The target is 2'-5' RNA ligase.

Target sequence: MRTILLFLNNMFISEIEDIRQKHDPLFGLISPHITIVFPFESSISNDELKLHIINVSKPIQNIEIEFTNQITSEREYLFLRVEKGKEQIEELHNILYTGPLLQFLKEDIPYIPHVTVGRKESAELAAEVVKEIPSFHGKLNCVIDRISVERIGENGESIIEFEVPFLKS

Starting minibinder sequence: MTREDLKGMTREEQIAAAEKAVKGTKNQLIRFYDLSGGGYGFGIDLAEEAFEKSEPLRAHANDLKRRIKQAEALLREVLA

Co-folded model of the target and the binder:
């Protein structure tokens, strides 16, 4: 069971991790990330998957992203949505779901680029947390420079199988 | 986790190994549900509907649940 992720590297991660430490049961298992291809079961080898990702990502450069300044909630989950760069992430999502991965696309589910920052016991508790967390004063931005393929380890940790950096322009 | 995995350990080592297996496998399930449902963000209800219709995803979750029950049973035996 593999998943394809975009990890947030070194920009404002401490502000996100402060929230996650209090509110995210995944804190310590996986760092903040955007899911770009959801979990799939396949016999495709890592070498074949890597070739697919390299081929479809050739025209794509590093993605500059900026998040909204306010945490939001949906059901029991807490999110930080991508504002700047979301169309580029959506395009990457779409082009990855071609060839050997096309069969795994859930066409009926809208894709909205975001980072999950928490999960509470209920929607009501999640909404309360949103009210208590102030808007961030600075810009929450970073540059996405690679695609990461992961699996879930025996302790629930993220294990990186391989990464594909974007090509320089 | 099985009784064979505990072979050759002291009682204290068996307790630690069983506790780690329970916690670790529960963490795998939490991560899997998050990625398969909550990881969609908007449209979580639709993602959960698609999950329930997908035999491979349900089978994976059911395997994790079964492994949690097995690890919990071994922990109870070692603690007894």
């Amino acid at each position: 069971m593999r998943t394809i992720l975009l990890f947030l590297n070194n920009m404002f991660i401490s502000e996100i991790e402060d929230i996650r430490q209090k509110h995210d049961p995944l804190f310590g298992l996986i760092s903040p990330h955007i899911t770009i291809v959801f979990p799939f079961e396949s016999s495709i080898s890592n070498d074949e998957l890597k070739l697919h990702i390299i081929n479809v990502s050739k025209p794509i450069q590093n993605i500059e992203i900026e998040f909204t300044n306010q945490i939001t909630s949906e059901r029991e989950y807490l999110f930080l949505r991508v504002e700047k760069g979301k169309e580029q992430i959506e395009e990457l999502h779409n082009i990855l779901y071609t060839g050997p991965l096309l069969q795994f696309l859930k066409e009926d589910i809208p894709y909205i680029p975001h980072v999950t920052v928490g999960r509470k016991e209920s929607a009501e508790l999640a909404a309360e947390v949103v009210k208590e967390i102030p808007s961030f004063h600075g810009k929450l931005n970073c540059v996405i420079d690679r695609i990461s393929v992961e699996r879930i380890g025996e302790n629930g940790e993220s294990i990186i199988e391989f990464e594909v950096p974007f090509l320089k322009s | 986790m099985t009784r064979e995995d505990l072979k050759g350990m002291t009682r204290e080592e068996q307790i630690a190994a069983a506790e780690k297996a329970v916690k670790g496998t529960k963490n795998q399930l939490i991560r899997f549900y998050d990625l398969s449902g909550g990881g969609y963000g908007f449209g979580i209800d639709l993602a959960e509907e698609a999950f329930e219709k997908s035999e491979p995803l349900r089978a994976h979750a059911n395997d994790l649940k079964r492994r949690i029950k097995q690890a919990e049973a071994l922990l109870r035996e070692v603690l007894a």

All structures and binding outcomes here are computed predictions, not laboratory measurements.

What does Phe42Asp do in the binder's loop, where phenylalanine rests against target Ile112?

The predicted effect is neutral, so the starting design remains the baseline. Aspartate touches target Phe79 and Ile112 and forms a salt bridge with Arg81, but it also lies near the target's Glu74. Attraction and repulsion may roughly cancel.

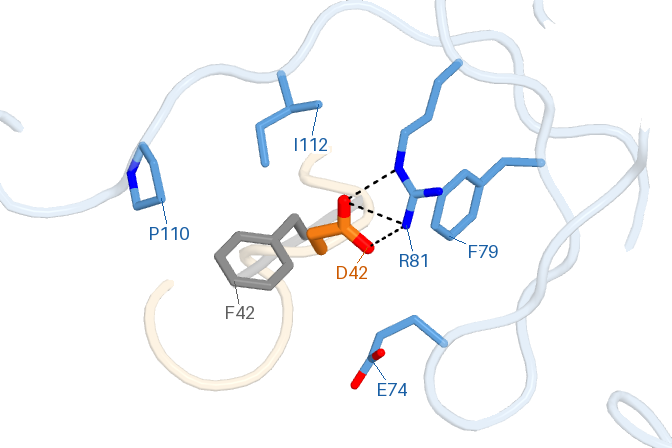
Phe42Asp, with the old side chain gray, the new one orange, and target residues including Glu74, Arg81 and Ile112 blue. Here and below, any dashes link polar atoms that lie close in one sampled model; the text follows the consensus of the predictions, so the two can differ.

Binder Tyr40, in helix 1, lies against target Phe38 and Ile109. How does Tyr40Trp fare?

Predicted binding is about the same, and the baseline stands. Tryptophan keeps both contacts and reaches target Lys106, which suggests that tyrosine already covers the useful part of this patch.

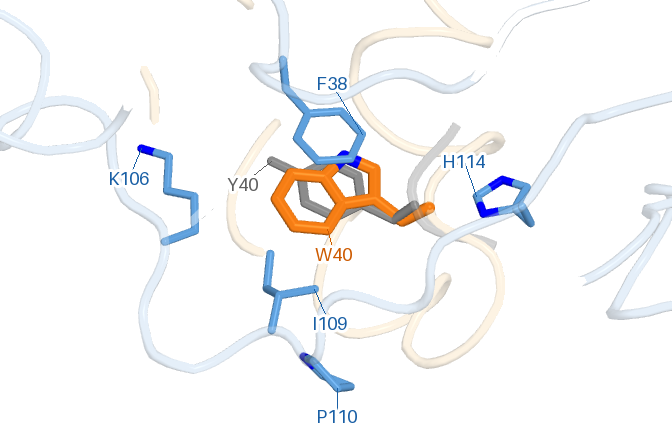
Tyr40Trp beside target Phe38, Lys106 and Ile109.

What happens with Gly24Asn/Asp34Arg/Leu35Ile in helix 1, where Gly24 only grazes the target's 154–156 stretch, Asp34 meets target Leu26, and Leu35 meets target Thr3 and Pro39?

The predicted effect is strongly negative, and the design is dropped. Asn24 hydrogen-bonds to target Asn155 and Arg34 forms a salt bridge with target Asp24. However, Ile35 loses target Thr3, and binder Gln28 loses target Ile152 and Gly153. The lost packing may outweigh the polar gains, though no single mutation can be blamed.

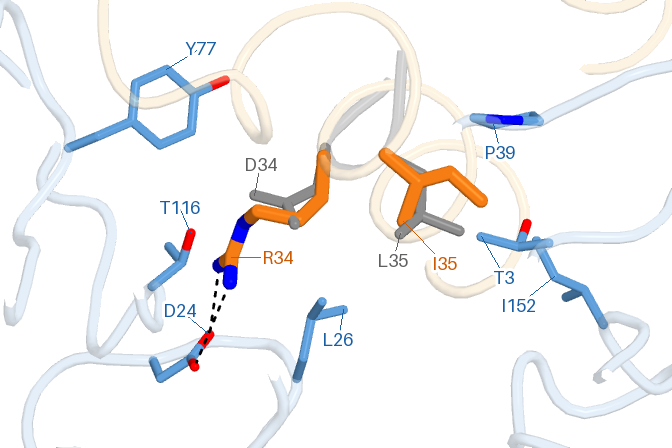
Leu35Ile and Asp34Arg with target Thr3, Asp24, Leu26 and Pro39.

What about Leu35Arg alone, replacing that same leucine beside target Thr3 and Pro39?

This has a negative predicted effect, so leucine stays. Arginine retains both neighbors, hydrogen-bonds to Thr3, touches target Ile152 and pairs with target Glu150. One possible explanation is that these bonds do not repay the cost of stripping water from a charged group in a partly nonpolar site.

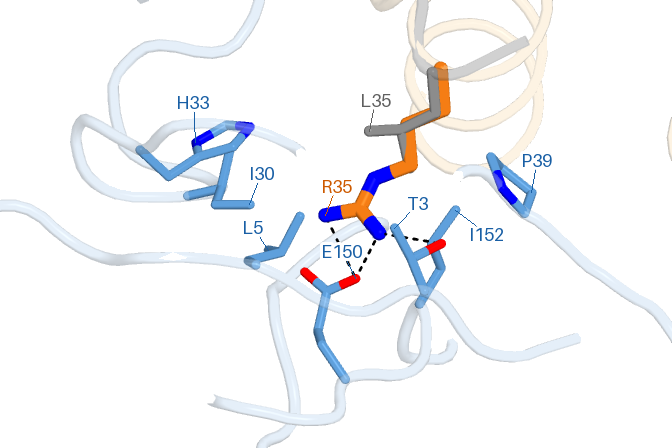
Leu35Arg among target Thr3, Pro39, Glu150 and Ile152.

Binder Gln28, in helix 1, lies along target Ile152, Gly153 and Glu154 and hydrogen-bonds to the Glu154 backbone. What follows from Gln28Lys?

The predicted effect is negative, and glutamine is retained. Lysine touches the same residues but trades the backbone hydrogen bond for a salt bridge with Glu154. A well-placed amide seems to be worth more here than a charge pair.

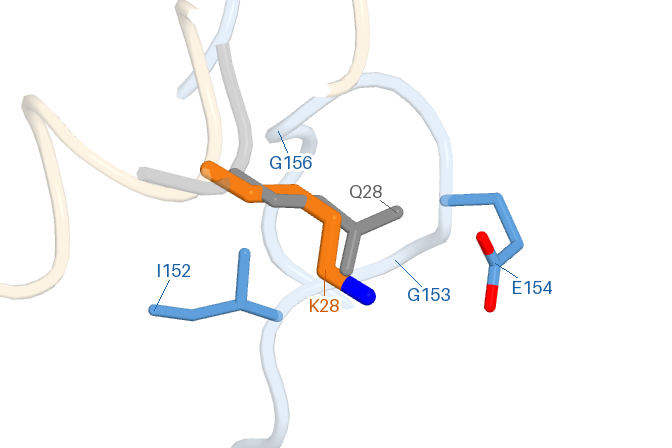
Gln28Lys alongside target Ile152, Gly153 and Glu154.

How does helix 2 respond to Ala47Pro, at an alanine that only brushes target Ile109?

The predicted effect is negligible, leaving the baseline as it is. Proline makes no lasting target contact. A backbone hydrogen bond to target His114 moves from binder Gly39 to Gly38, and binder Ile44 trades its packing against target Glu74 and Arg75 for a backbone bond to Arg75. These rearrangements appear to balance out.

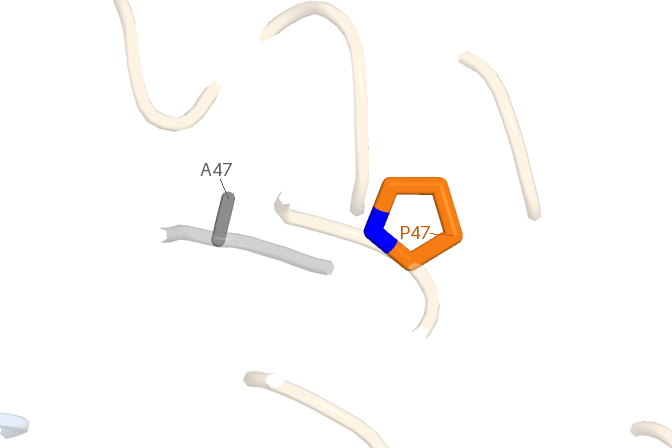
Ala47Pro, with the old binder overlaid on the new pose and no target residue near enough to draw.

In helix 3, binder His60 touches target Met1. What does His60Tyr bring?

The predicted effect is positive, and this design becomes the baseline. Tyrosine still touches Met1, while binder Ile30 gains contact with target Pro25 and binder Pro56 with target Glu41. The larger ring may cover the methionine better and help seat the neighboring helices.

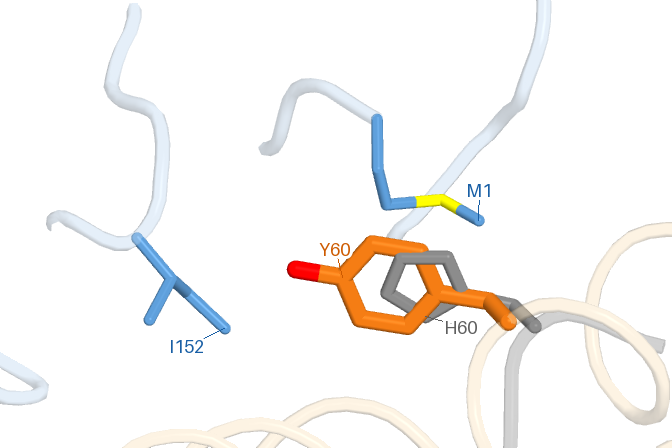
His60Tyr with target Met1 and Ile152.

Binder Arg31, in helix 1, contacts target Leu26, Leu29, Ile30 and Ile152, forms a salt bridge with Glu150 and hydrogen-bonds to the Gly156 backbone. What comes of Arg31His?

Its predicted effect is positive, so His31 joins Tyr60 in the baseline. Histidine hydrogen-bonds to Glu150, keeps the Gly156 bond, and exchanges Leu29 for target Ser158. Nearby, binder Gln28 shifts its hydrogen bond to the backbone of target Gly153, and binder Asn27 loses its bond to target Asn155. A compact ring may satisfy the same polar partners with less flexibility to give up than arginine.

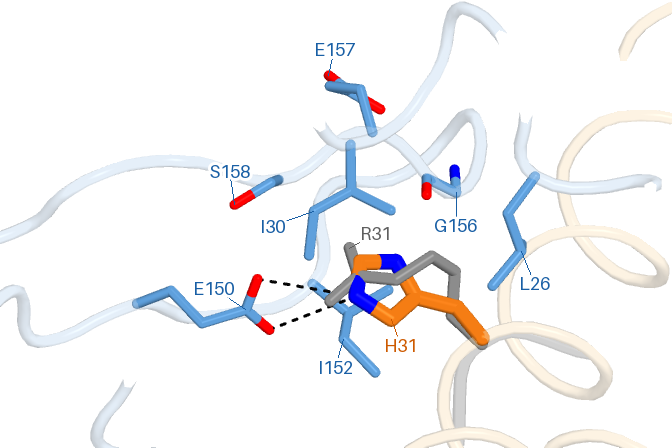
Arg31His amid target Leu26, Ile30, Glu150, Ile152, Gly156 and Ser158.

With binder Phe42 now against target Pro110 and Ile112, what does Phe42Tyr do?

The prediction is essentially unchanged, and phenylalanine stays. Tyrosine makes the same contacts, and its added hydroxyl apparently finds no partner.

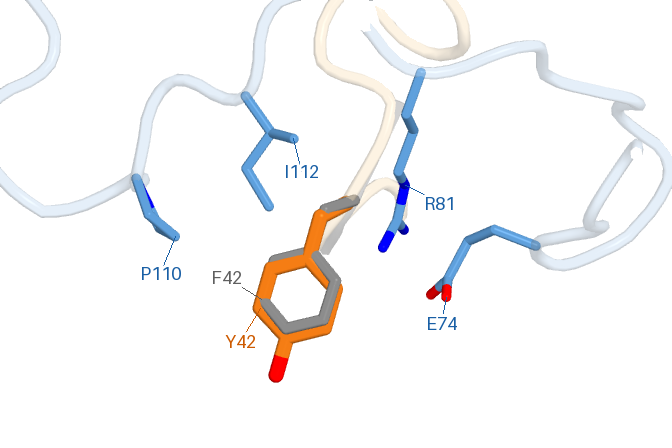
Phe42Tyr near target Glu74, Arg81, Pro110 and Ile112.

What if Tyr60Glu puts an acid in place of the ring beside target Met1?

The predicted effect is negative, so the baseline keeps tyrosine. Glutamate still reaches Met1, but binder Gly39 and Gly43 lose backbone hydrogen bonds to target His114 and Glu74, respectively, and binder Phe42 leaves target Pro110. Together with the histidine comparison, this suggests that methionine prefers a broad, uncharged ring.

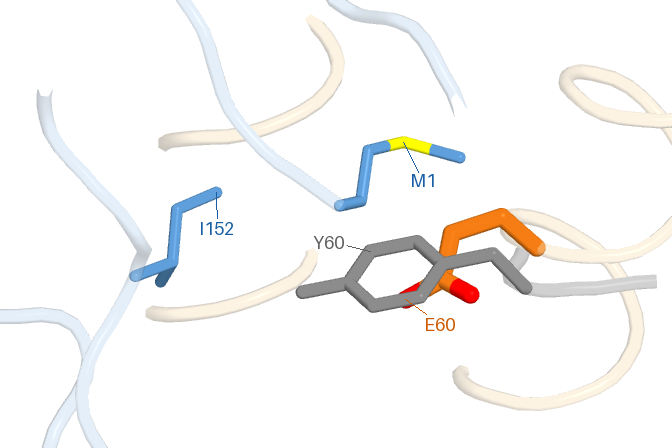
Tyr60Glu with target Met1 and Ile152.

Binder Gln28 still lies along target residues 152–154, now bonded to the Gly153 backbone. How does Gln28Tyr compare?

The predicted effect comes out negative, and the mutation is set aside. Tyrosine preserves the packing but not the hydrogen bond, and a new salt bridge between binder Lys53 and target Asp108 does not make up the difference. As with lysine, losing the bond to the target backbone is a likely cause.

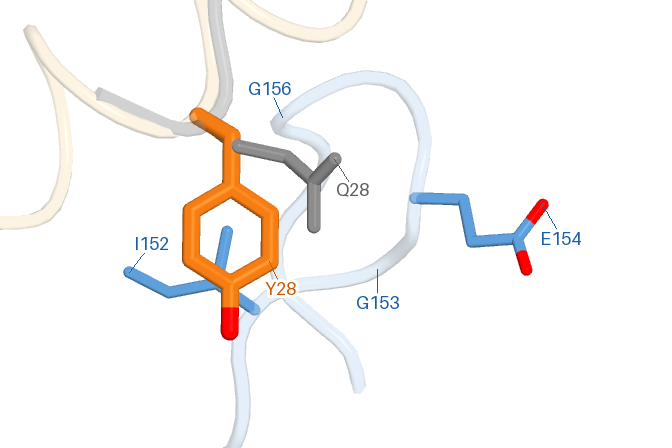
Gln28Tyr alongside target Ile152, Gly153 and Glu154.

What about Gln28Tyr/Tyr40Leu/Glu48Asp, which replaces that glutamine, the ring against target Phe38 and Ile109, and a helix 2 glutamate paired with target Arg75?

Together they have a negative predicted effect, and none is kept. Asp48 maintains the salt bridge, but Tyr28 lacks the backbone bond and Leu40 scarcely reaches the target. Gln28Tyr is already unfavorable alone, so the contribution of the other two is uncertain.

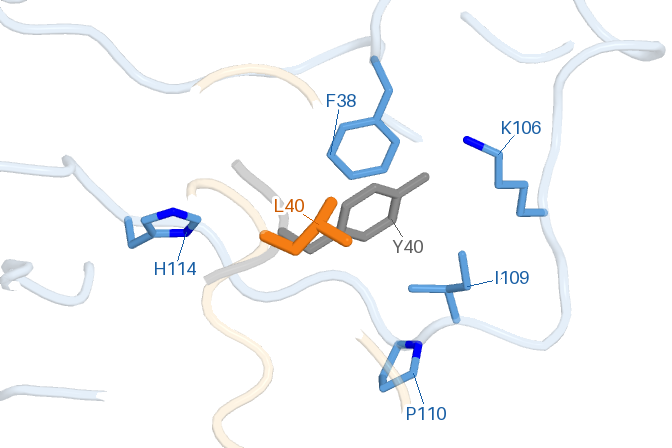
Tyr40Leu with target Phe38, Ile109 and His114.

In helix 1, binder Ile30 contacts target Pro25 and Leu26, Tyr33 skims target Tyr77 and Arg119, and Ser36 hardly reaches target Phe38 and Pro39. What results from Ile30Leu/Tyr33Glu/Ser36Trp?

The predicted effect is positive, and all three enter the baseline. Glu33 forms a salt bridge with Arg119 and a backbone hydrogen bond with Tyr77, Trp36 lies against Phe38 and Pro39, and Leu30 largely withdraws from the target. Binder Leu35 also gains target Leu5 and Ile152. Charge pairing and fuller nonpolar coverage plausibly both help, but the mutations are not tested separately.

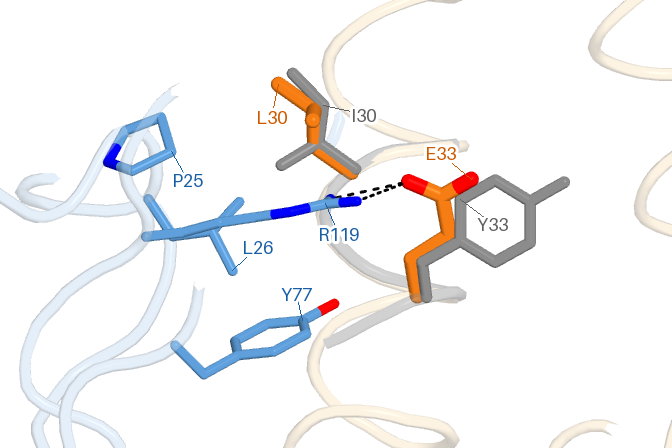
Ile30Leu and Tyr33Glu with target Pro25, Leu26, Tyr77 and Arg119.

What does Gly43Asn do in the binder's loop, where glycine makes only glancing contact with target Ile109 and Pro110?

The predicted effect is neutral, and glycine remains. Asparagine contacts both and hydrogen-bonds to the Pro110 backbone, but binder Gly38 loses a backbone bond to target Thr116, perhaps offsetting the gain.

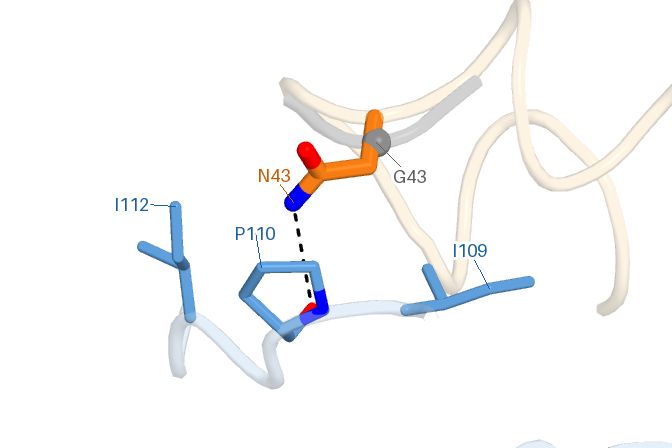
Gly43Asn beside target Ile109, Pro110 and Ile112.

How does Phe42Asp fare on this baseline, where the ring sits among target Phe79, Arg81, Ile112 and His114?

Again predicted binding hardly moves, and the baseline holds. Aspartate pairs with Arg81 and touches Ile112, but both it and binder Asp45 lie near target Glu74. Repulsion and lost ring contacts probably cancel the benefit of the salt bridge.

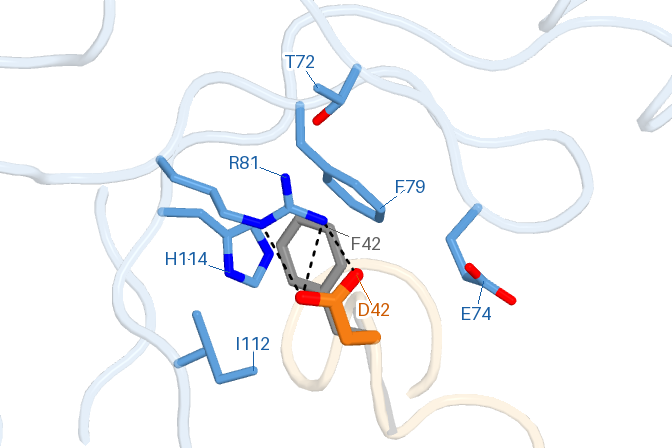
Phe42Asp among target Glu74, Phe79, Arg81, Ile112 and His114.

Binder Phe32, in helix 1, rests on target Pro39. What happens when Phe32Tyr adds a hydroxyl?

The predicted effect is negative, so phenylalanine is kept. Tyrosine additionally touches target Met1 and Ile152, while binder Glu33 and Phe42 lose packing against target Arg119 and His114, respectively. The hydroxyl may be poorly suited to these nonpolar surroundings, though the contacts do not settle the reason.

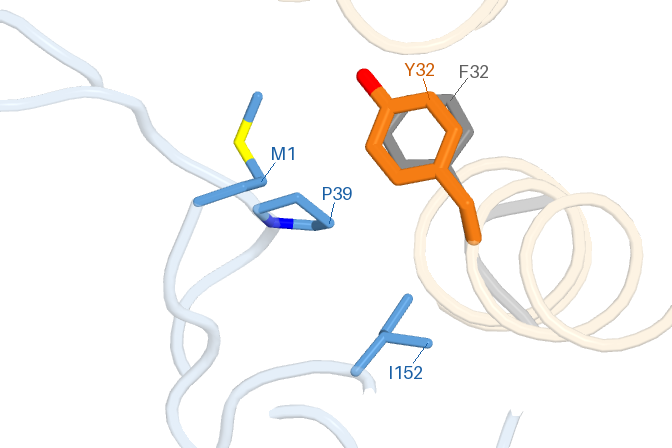
Phe32Tyr with target Met1, Pro39 and Ile152.

What does Pro56Met do in helix 3, where proline touches target Glu41?

There is no appreciable predicted effect, and proline stays. Methionine touches the same glutamate, and its extra length seems to find nothing more to hold.

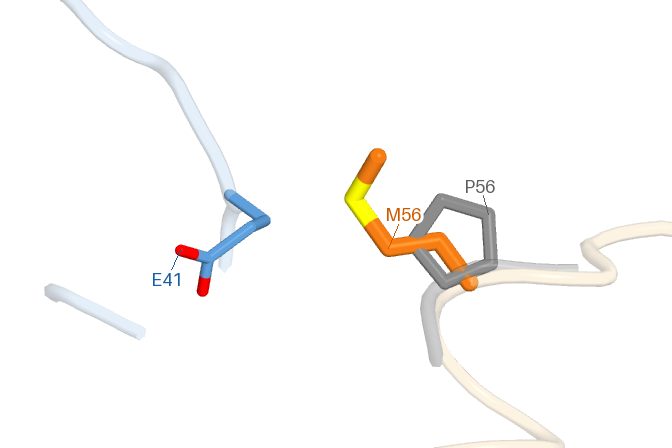
Pro56Met next to target Glu41.

Binder Asp45, in helix 2, forms a salt bridge with target Arg75. What follows from lengthening it with Asp45Glu?

The predicted effect is neutral, and the mutation is not adopted. Glutamate loses the bridge and only grazes Arg75. That pairing therefore appears dispensable, perhaps because binder Glu48 also engages the arginine.

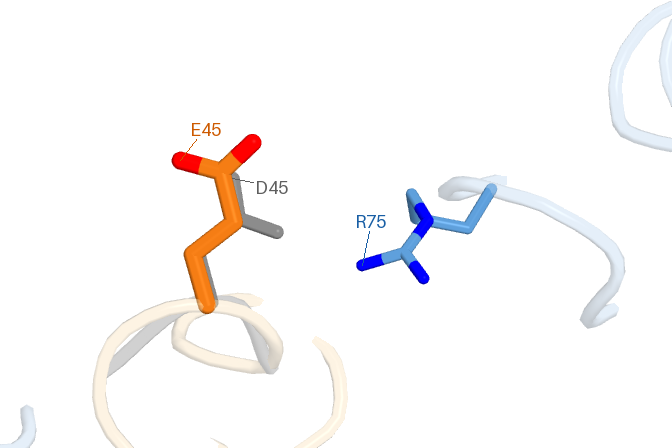
Asp45Glu next to target Arg75.

Which design comes out best overall?

It carries Ile30Leu/Arg31His/Tyr33Glu/Ser36Trp/His60Tyr. Relative to the start, the predicted effect is strongly positive, and the interface is modelled with confidence.

Its sequence: MTREDLKGMTREEQIAAAEKAVKGTKNQLLHFEDLWGGGYGFGIDLAEEAFEKSEPLRAYANDLKRRIKQAEALLREVLA

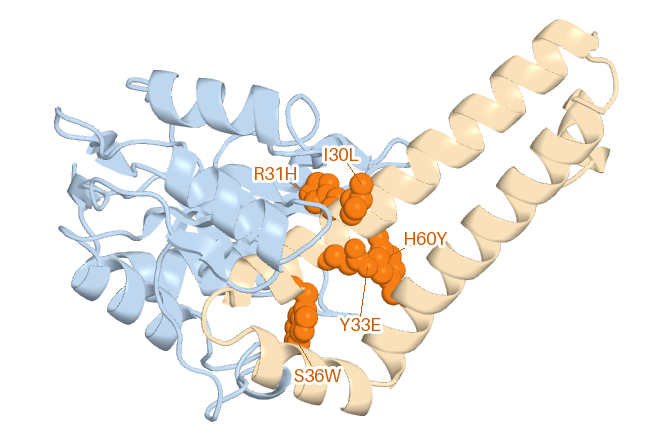
The whole final complex, with the target pale blue, the binder pale orange, and side chains that differ from the start as orange spheres.

What does this target want from a binder?

The predictions favor an interface carried mainly by helix 1. Its polar anchors are Gln28, bonded to the target backbone, and His31, bonded to target Glu150 and Gly156. Binder Phe32, Leu35 and Trp36 provide nonpolar cover around target Pro39, while Glu33 pairs with target Arg119, although Glu33 and Trp36 are supported only as a group with Leu30. In helix 3, tyrosine is the preferred residue tried at position 60, against target Met1.

Binder position 40 accepts tyrosine or tryptophan, and positions 42, 43, 45, 47 and 56 tolerate the mutations tried without predicted gain. The predictions argue against lysine or tyrosine at 28, a hydroxyl on the ring at 32, arginine at 35 and glutamate at 60. They do not reward a new salt bridge that replaces Gln28's backbone bond or brings charge into Leu35's site.